# Side-chain preferences at a nanobody–acylphosphatase interface

The target is an acylphosphatase from Bacteroidota, a small enzyme of a family that hydrolyses acyl phosphates.

Target sequence: MPTIHLLIKGIVQGVYYRASAKEQADRLHLTGWVRNTPEGYVEITATGEAAALDKFIAWCRQGPSRAIVSEVESRPLPETRFEDFAIRRG

The binder is a nanobody (VHH) of 118 residues.

Starting design: ELQLVESGGGLVQAGGSLTVSCAASGFTFSDYVMHWSRQAPGKERELVATIGYGGTTSYADTVKGRFTISRDNAKNTLYLQMNSLKPEDTAMYYCARFDDDDEDNFYWGQGTQVTVSG

Computed backbone of the complex, before any changes:
């Protein structure tokens, strides 16, 4: 199953982005993690079916209602397996 | 004790400029992502600008190109330079420290009022 990296730019910390992303990823049966970055962005690694990843990326461009997403950078990673989709703190 | 104290608000004519500042104490200022938010009468509080540890900035579309967030880590001070002010920028402006926790909590200052007339 493919693995992707996402960098979410904008006003995306302090708007429940990470919790919302986990909810979406769990619904789409994705595994990986989401974290806040020192730059004020959100960073995601996700593994799952290609169609589910496409839906997840589309959601990430919108984010939760209070988020202001200015850019989503996506790149492929070497396939990596995770046990769940976790919020990371560092 | 942890404090965020905003200052520099006031009355300004449309098209004018104003800088507000926030003095931080009681924590390691340089370790935090900092935000400016605002709340207009009858509206929800909204984040307008964010600055990361290393100075990376992001803005709401409504203020982009007009507002500049900056920080001076040596003085523990956060700034918002507001240019080309419009009446819709009238709001209480809040300095906020983002606490990277499970509930996305903020620690807020008491705010400084910015009123744009004309």
């Amino acid at each position: 199953m493919p693995t992707i990296h996402l960098l979410i730019k904008g006003i995306v910390q302090g708007v429940y982005y990470r919790a919302s992303a986990k909810e979406q990823a769990d619904r789409l049966h994705l595994t990986g993690w989401v974290r806040n970055t020192p730059e004020g962005y959100v960073e995601i690694t996700a593994t799952g079916e290609a169609a589910a990843l496409d839906k997840f990326i589309a959601w990430c461009r919108q984010g939760p209602s209070r988020a202001i997403v200015s850019e989503v950078e996506s790149r492929p990673l070497p396939e990596t397996r995770f046990e769940d989709f976790a919020i990371r703190r560092g | 004790e942890l404090q965020l104290v905003e200052s520099g608000g006031g009355l300004v004519q449309a098209g004018g400029s104003l800088t507000v500042s926030c003095a931080a104490s009681g924590f390691t200022f340089s370790d935090y992502v900092m935000h400016w938010s605002r709340q207009a009468p009858g509206k929800e509080r909204e984040l307008v600008a964010t600055i990361g540890y290393g100075g990376t900035t992001s803005y709401a579309d409504t203020v982009k190109g007009r507002f500049t967030i900056s920080r001076d880590n040596a003085k523990n001070t956060l700034y918002l330079q507001m240019n080309s002010l419009k009446p819709e920028d009238t709001a209480m402006y809040y300095c906020a420290r983002f606490d990277d926790d499970d509930e996305d909590n903020f620690y807020w200052g008491q705010g400084t009022q910015v009123t744009v007339s004309g």

Residues are numbered sequentially along each chain, not by an antibody scheme. The site on the target runs from strand residues Gly10 and Ile11, through a loop spanning Gln13 to Tyr16, into a helix at Tyr17 and Arg18. It also includes the Pro38–Glu39 turn with its flanking strand residues Asn36, Thr37, Gly40 and Tyr41, as well as Ile68, Ser70 and Arg89.

Every structure and outcome here is computed, and none has been measured. Each step makes one mutation in the incumbent, the best design so far, and is judged against it.

## CDR3 and the helix at target Arg18

The series opens with D104R. Binder Asp104 lies against target Gly14 and Tyr16, hydrogen-bonds to the Tyr16 backbone and forms a salt bridge with Arg18. The mutation is expected to make little difference, and the incumbent stays. Arginine keeps only the packing against Tyr16, but its neighbours adjust. Binder Glu103 now meets Tyr16, the Asp101 backbone switches from target Arg18 to Arg89, and Asp100 gains a backbone bond to Arg18 while losing its packing on target Asn36. This rearrangement may offset the lost salt bridge.

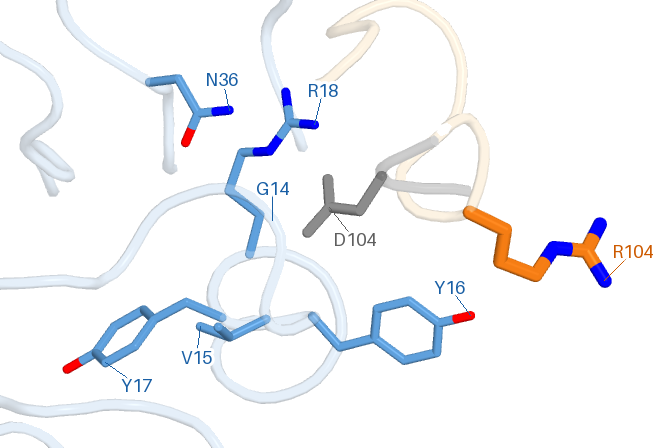
D104R beside target Gly14, Tyr16 and Arg18, with the old side chain in gray, the new one in orange and target residues in blue. Throughout, dashed lines are the polar contacts of just the one model drawn; the text goes by what most predictions agree on, which may be fewer bonds.

D101W replaces an aspartate that bonds to target Arg18 through its backbone. It is expected neither to help nor to hurt, and is not kept. Tryptophan rests on target Arg89, while binder Asp100 loses its packing on Asn36, and binder Asp104 its Gly14 contact and its bond to the Tyr16 backbone. Gains and losses plausibly cancel.

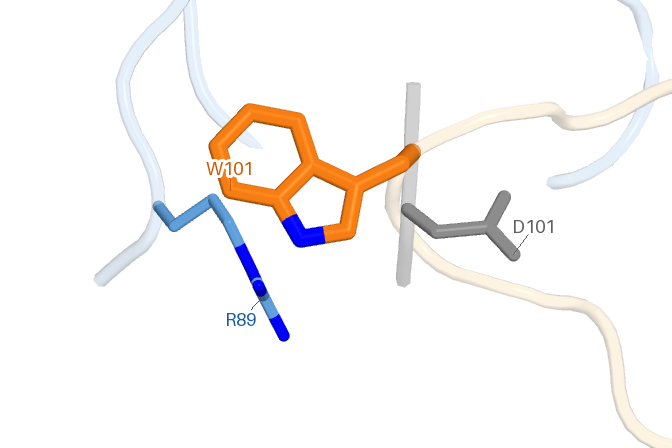
D101W with target Arg89.

D104Q puts a neutral amide in place of the aspartate that engages target Gly14, Tyr16 and Arg18. No real change is expected, so the incumbent stands. Glutamine retains just the Tyr16 packing, and binder Asp100 no longer lies against target Asn36. In this background, the polar contacts of Asp104 appear dispensable.

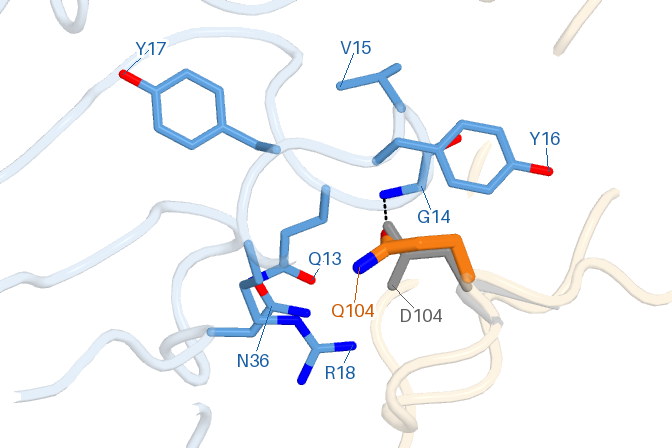
D104Q among target residues Gln13 to Arg18 and Asn36.

## CDR2 and CDR3 along the target's strands and loops

G52A adds a methyl group to a CDR2 glycine that only grazes target Pro38, Glu39 and Gly40. This is expected to hurt, and glycine is retained. The variant cannot be placed on the target with confidence. There may be no room for a side chain so near the turn, or the loop may need the backbone freedom of glycine.

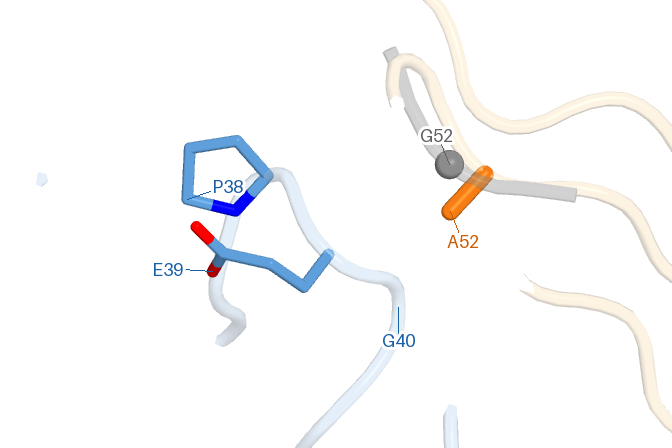
G52A opposite target Pro38, Glu39 and Gly40.

In CDR3, D100Y changes a residue that forms a salt bridge with target Arg18 and both touches and hydrogen-bonds to Asn36. Tyrosine is expected to hurt and is set aside. No reliable binding geometry emerges, but losing a negative charge near the target's arginines is a plausible cost, as is the added bulk.

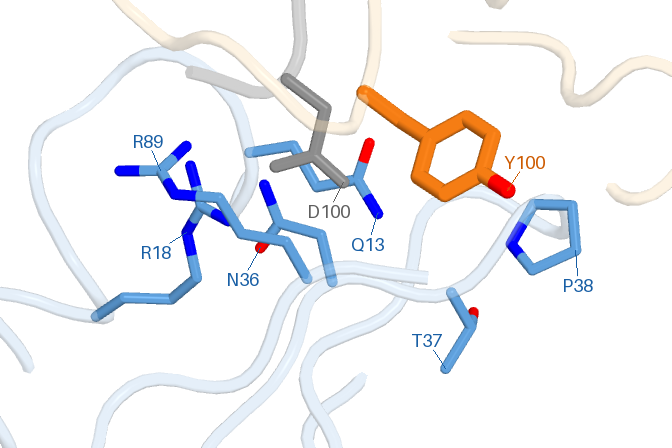
D100Y near target Arg18, Asn36 and Arg89.

Y59F removes the hydroxyl from a CDR2 tyrosine that brushes target Ile11 and Ile68. The expected effect is negligible, and the incumbent is unchanged. Phenylalanine makes the same glancing contacts, suggesting that the hydroxyl contributes little.

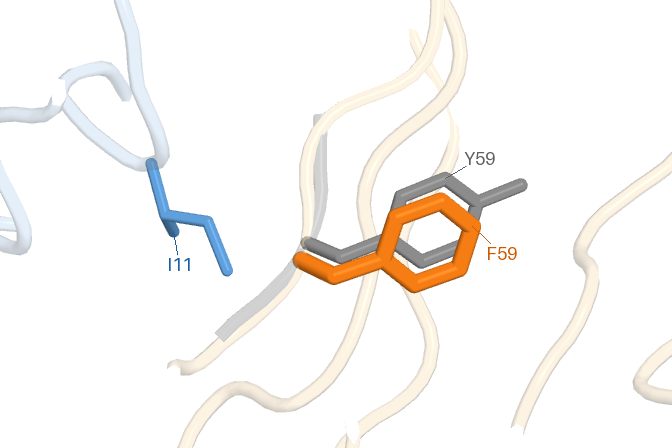
Y59F beside target Ile11.

S58H enlarges a CDR2 serine that sits against target Gly10 and hydrogen-bonds to its backbone. The mutation is expected to hurt badly, so serine stays. The modelled complex becomes uncertain. Because glycine has no side chain, serine can approach the target's main chain closely, probably too closely for an imidazole ring to fit.

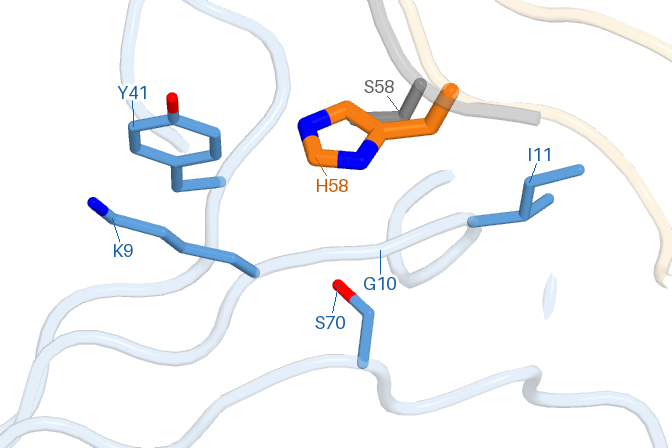
S58H with target Gly10, Ile11, Tyr41 and Ser70.

With D104L, a hydrophobic side chain replaces the carboxylate facing target Gly14, Tyr16 and Arg18. Binding is expected to stay much the same, and leucine is not adopted. It nestles against target Val15 and Tyr16, while binder Asp100 loses its packing on Asn36. Nonpolar contact may compensate for the missing polar bonds, although the arginine and glutamine results suggest that the position is simply permissive at this stage.

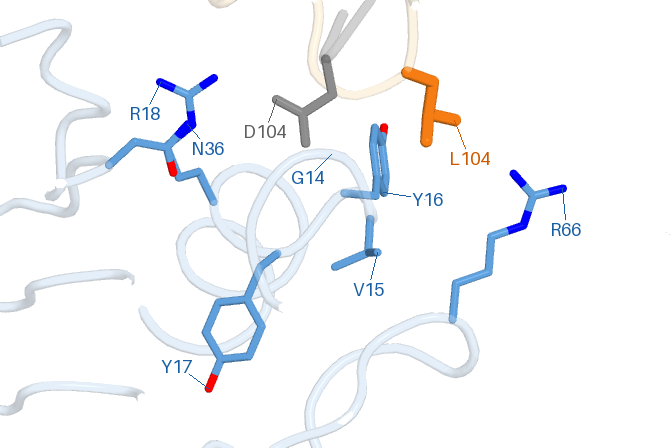
D104L near target Gly14, Val15, Tyr16 and Arg18.

D101P alters the CDR3 residue whose main chain bonds to target Arg18. Proline here is expected to hurt and is dropped. The variant has no dependable placement. Since tryptophan is tolerated, the likelier problem is the backbone: proline restricts its angles and lacks an amide hydrogen.

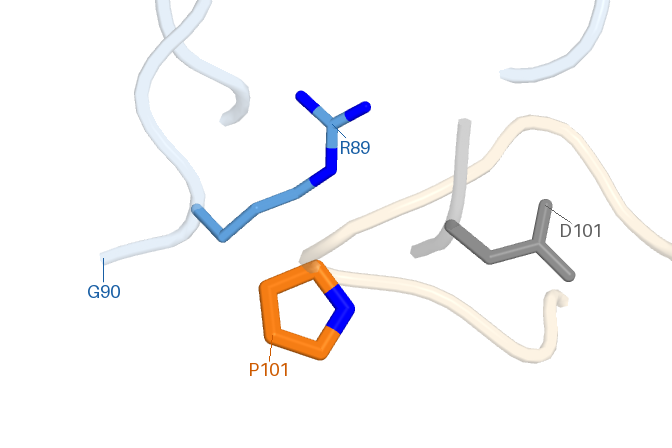
D101P, with the variant laid onto the earlier design's pose, near target Arg89 and Gly90.

## Packing around target Gly14, Pro38 and Gly40

V33Q exchanges a compact CDR1 valine, which rests on target Gly40, for a longer polar residue. It is expected to hurt severely, and valine remains. The prediction gives no trustworthy arrangement of the two proteins. A close fit against glycine probably leaves little space for a larger side chain.

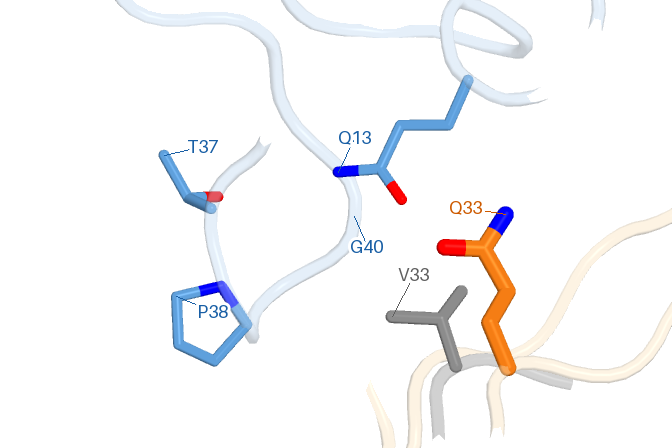
V33Q facing target Gln13, Thr37, Pro38 and Gly40.

F106L trims the CDR3 phenylalanine lying on target Gly14. The step is expected to be neutral and is not carried forward. Leucine still covers Gly14, although binder Asp100 loses its packing on target Asn36. Hydrophobic contact seems sufficient here, even without an aromatic ring.

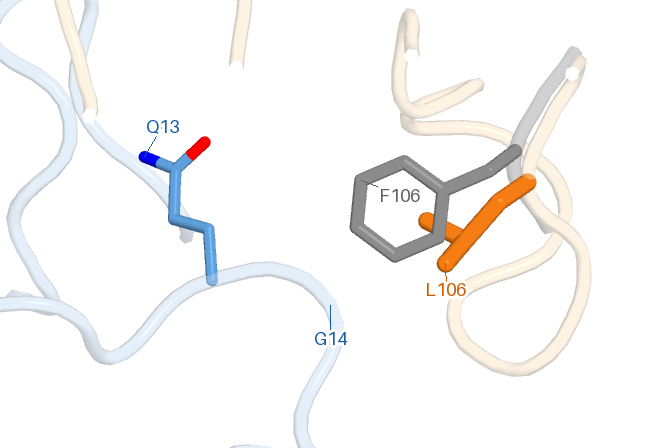
F106L beside target Gln13 and Gly14.

Y53I changes a CDR2 tyrosine that leans on target Pro38 and shares a backbone-to-backbone hydrogen bond with it. Isoleucine is expected to help, and this variant becomes the incumbent. Both the bond and the packing persist, so the contacts do not explain the gain. A branched aliphatic side chain may fit the proline ring better, or favor the local backbone shape.

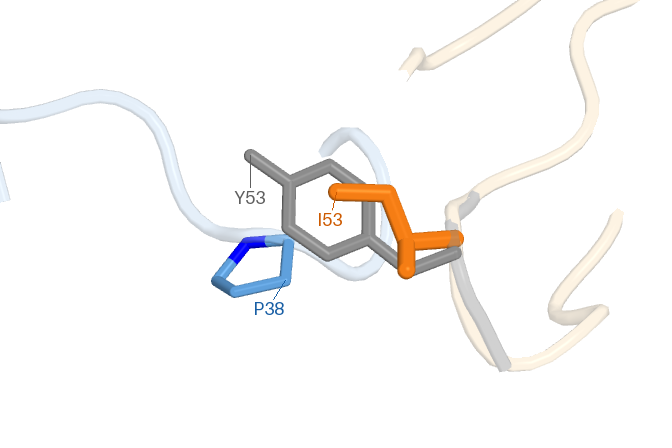
Y53I against target Pro38.

F98P, made in the design carrying Ile53, replaces a CDR3 phenylalanine in contact with target Gln13 and Gly14. It is expected to help greatly, making Y53I/F98P the incumbent. Proline has no persistent contact with the target, and the new interactions arise elsewhere. Binder Asp104 adds hydrogen bonds to the backbone of target Gly14 and Val15, and binder Glu103 gains one to target Asn36, while Ser58 in CDR2 loses its bond to target Gly10. Proline may stabilize a CDR3 shape that seats these acidic residues well, or removing the phenyl ring may let the loop settle closer.

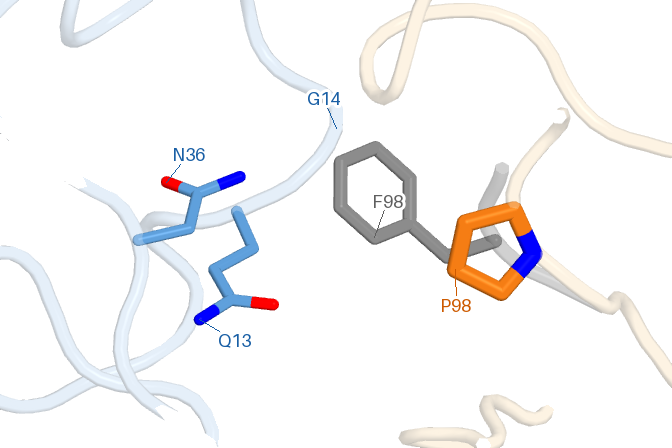
F98P near target Gln13, Gly14 and Asn36.

V33Y introduces an aromatic ring at the CDR1 valine, which in the incumbent touches both target Pro38 and Gly40. The mutation is expected to hurt a great deal and is discarded. As with glutamine, the binder cannot be positioned reliably. That two chemically different, larger residues fare so poorly points to a limit on size.

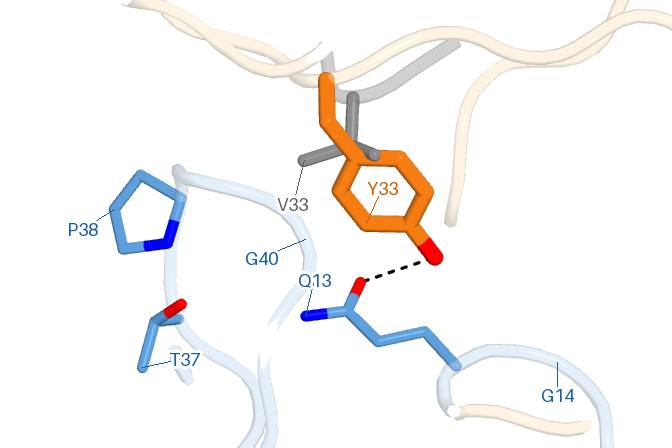
V33Y with target Gln13, Gly14, Pro38 and Gly40.

## The acidic stretch of CDR3

D100N converts a carboxylate to an amide of nearly the same shape. In the incumbent, binder Asp100 reaches the target through a backbone hydrogen bond to Arg89. Asparagine is expected to hurt sharply, so aspartate is kept. The new residue holds no lasting contact with the target. Since asparagine could in principle make the same backbone bond, the cause may be weaker attraction to the target's arginines or an altered loop shape. A need for negative charge would also fit the earlier tyrosine result.

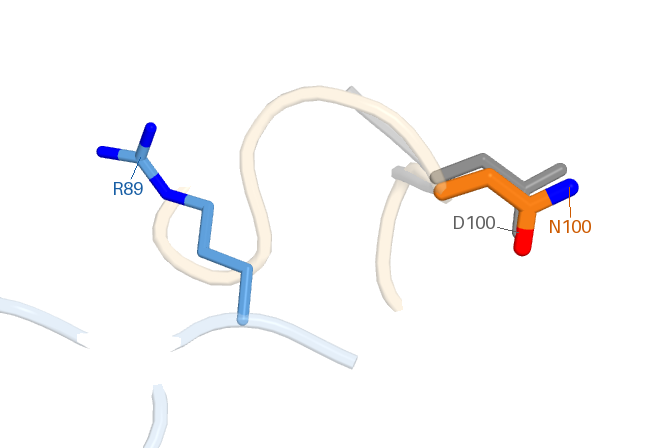
D100N beside target Arg89.

D104H replaces an aspartate that now hydrogen-bonds to the backbone of target Gly14, Val15 and Tyr16, lies against Gly14 and Tyr16, and pairs with Arg18. Histidine is expected to hurt severely and is not retained. It preserves only the Tyr16 packing. Binder Glu103 leaves target Asn36 to touch Tyr16 and bond to the backbone of target Ala19, and binder Val33 loses contact with Pro38. A small carboxylate is well suited to gathering backbone amides at the start of a helix, a role that imidazole probably cannot fill.

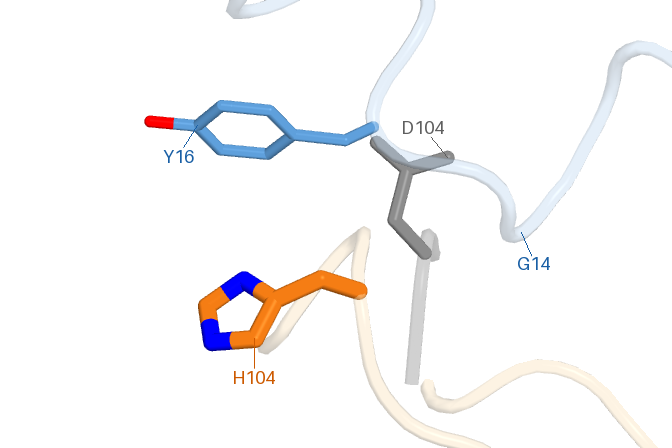
D104H, with the old binder laid onto the new pose, near target Gly14 and Tyr16.

D104Y puts a phenol ring at the same position, where aspartate holds the target's Gly14–Tyr16 loop and Arg18. It too is expected to hurt badly, and the incumbent stands. No well-defined complex is predicted. The contrast with the neutral results for arginine, glutamine and leucine suggests that Asp104 matters more once F98P extends its hydrogen bonding. However, histidine and tyrosine are tried only in the later background, so poor accommodation of rings could also be responsible.

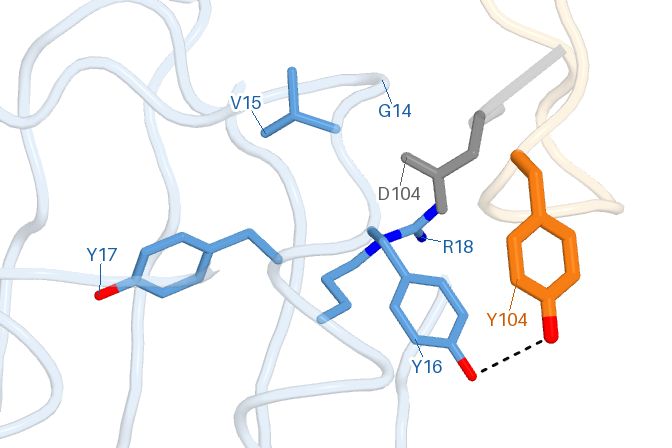
D104Y among target residues Gly14 to Arg18.

## The interface as a whole

The best design in the series is Y53I/F98P, which is predicted to bind far better than the start.

Final design: ELQLVESGGGLVQAGGSLTVSCAASGFTFSDYVMHWSRQAPGKERELVATIGIGGTTSYADTVKGRFTISRDNAKNTLYLQMNSLKPEDTAMYYCARPDDDDEDNFYWGQGTQVTVSG

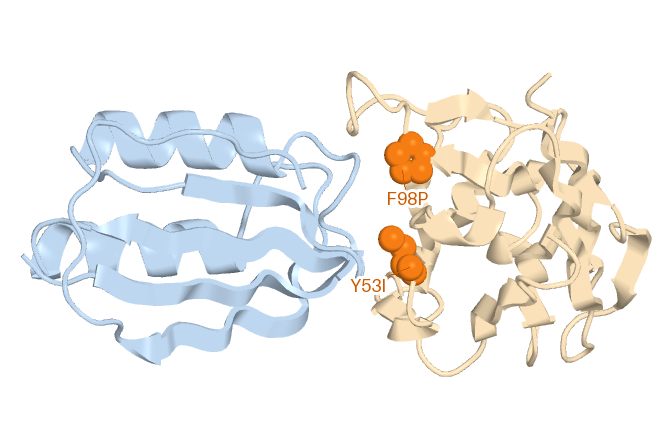
The whole final complex, with the target in pale blue, the binder in pale orange and the side chains changed by Y53I/F98P as orange spheres.

The predictions favor an acidic CDR3 facing this target's exposed backbone and arginines. Binder Asp104 bonds to the main chain from Gly14 to Tyr16 and pairs with Arg18, binder Glu103 engages Arg18 and Asn36, and the backbones of binder Asp100 and Asp101 reach Arg89. Proline at binder position 98 appears to support this arrangement without steadily touching the target.

Against the target's turn and strands, the predictions favor compact binder residues: Val33 on Pro38 and Gly40, Ile53 on Pro38, Gly52 beside the turn and Ser58 on Gly10. Binder Leu47 covers target Ile11, and Thr56 meets target Glu39 and Tyr41, although neither position is varied. In the starting background, the binder also tolerates leucine at 106, phenylalanine at 59 and tryptophan at 101, with no expected gain.

The changes to avoid, on these predictions, are larger side chains at binder positions 33, 52 and 58, proline at 101, loss of the carboxylate at 100 and, at least with Pro98 in place, an aromatic ring instead of Asp104.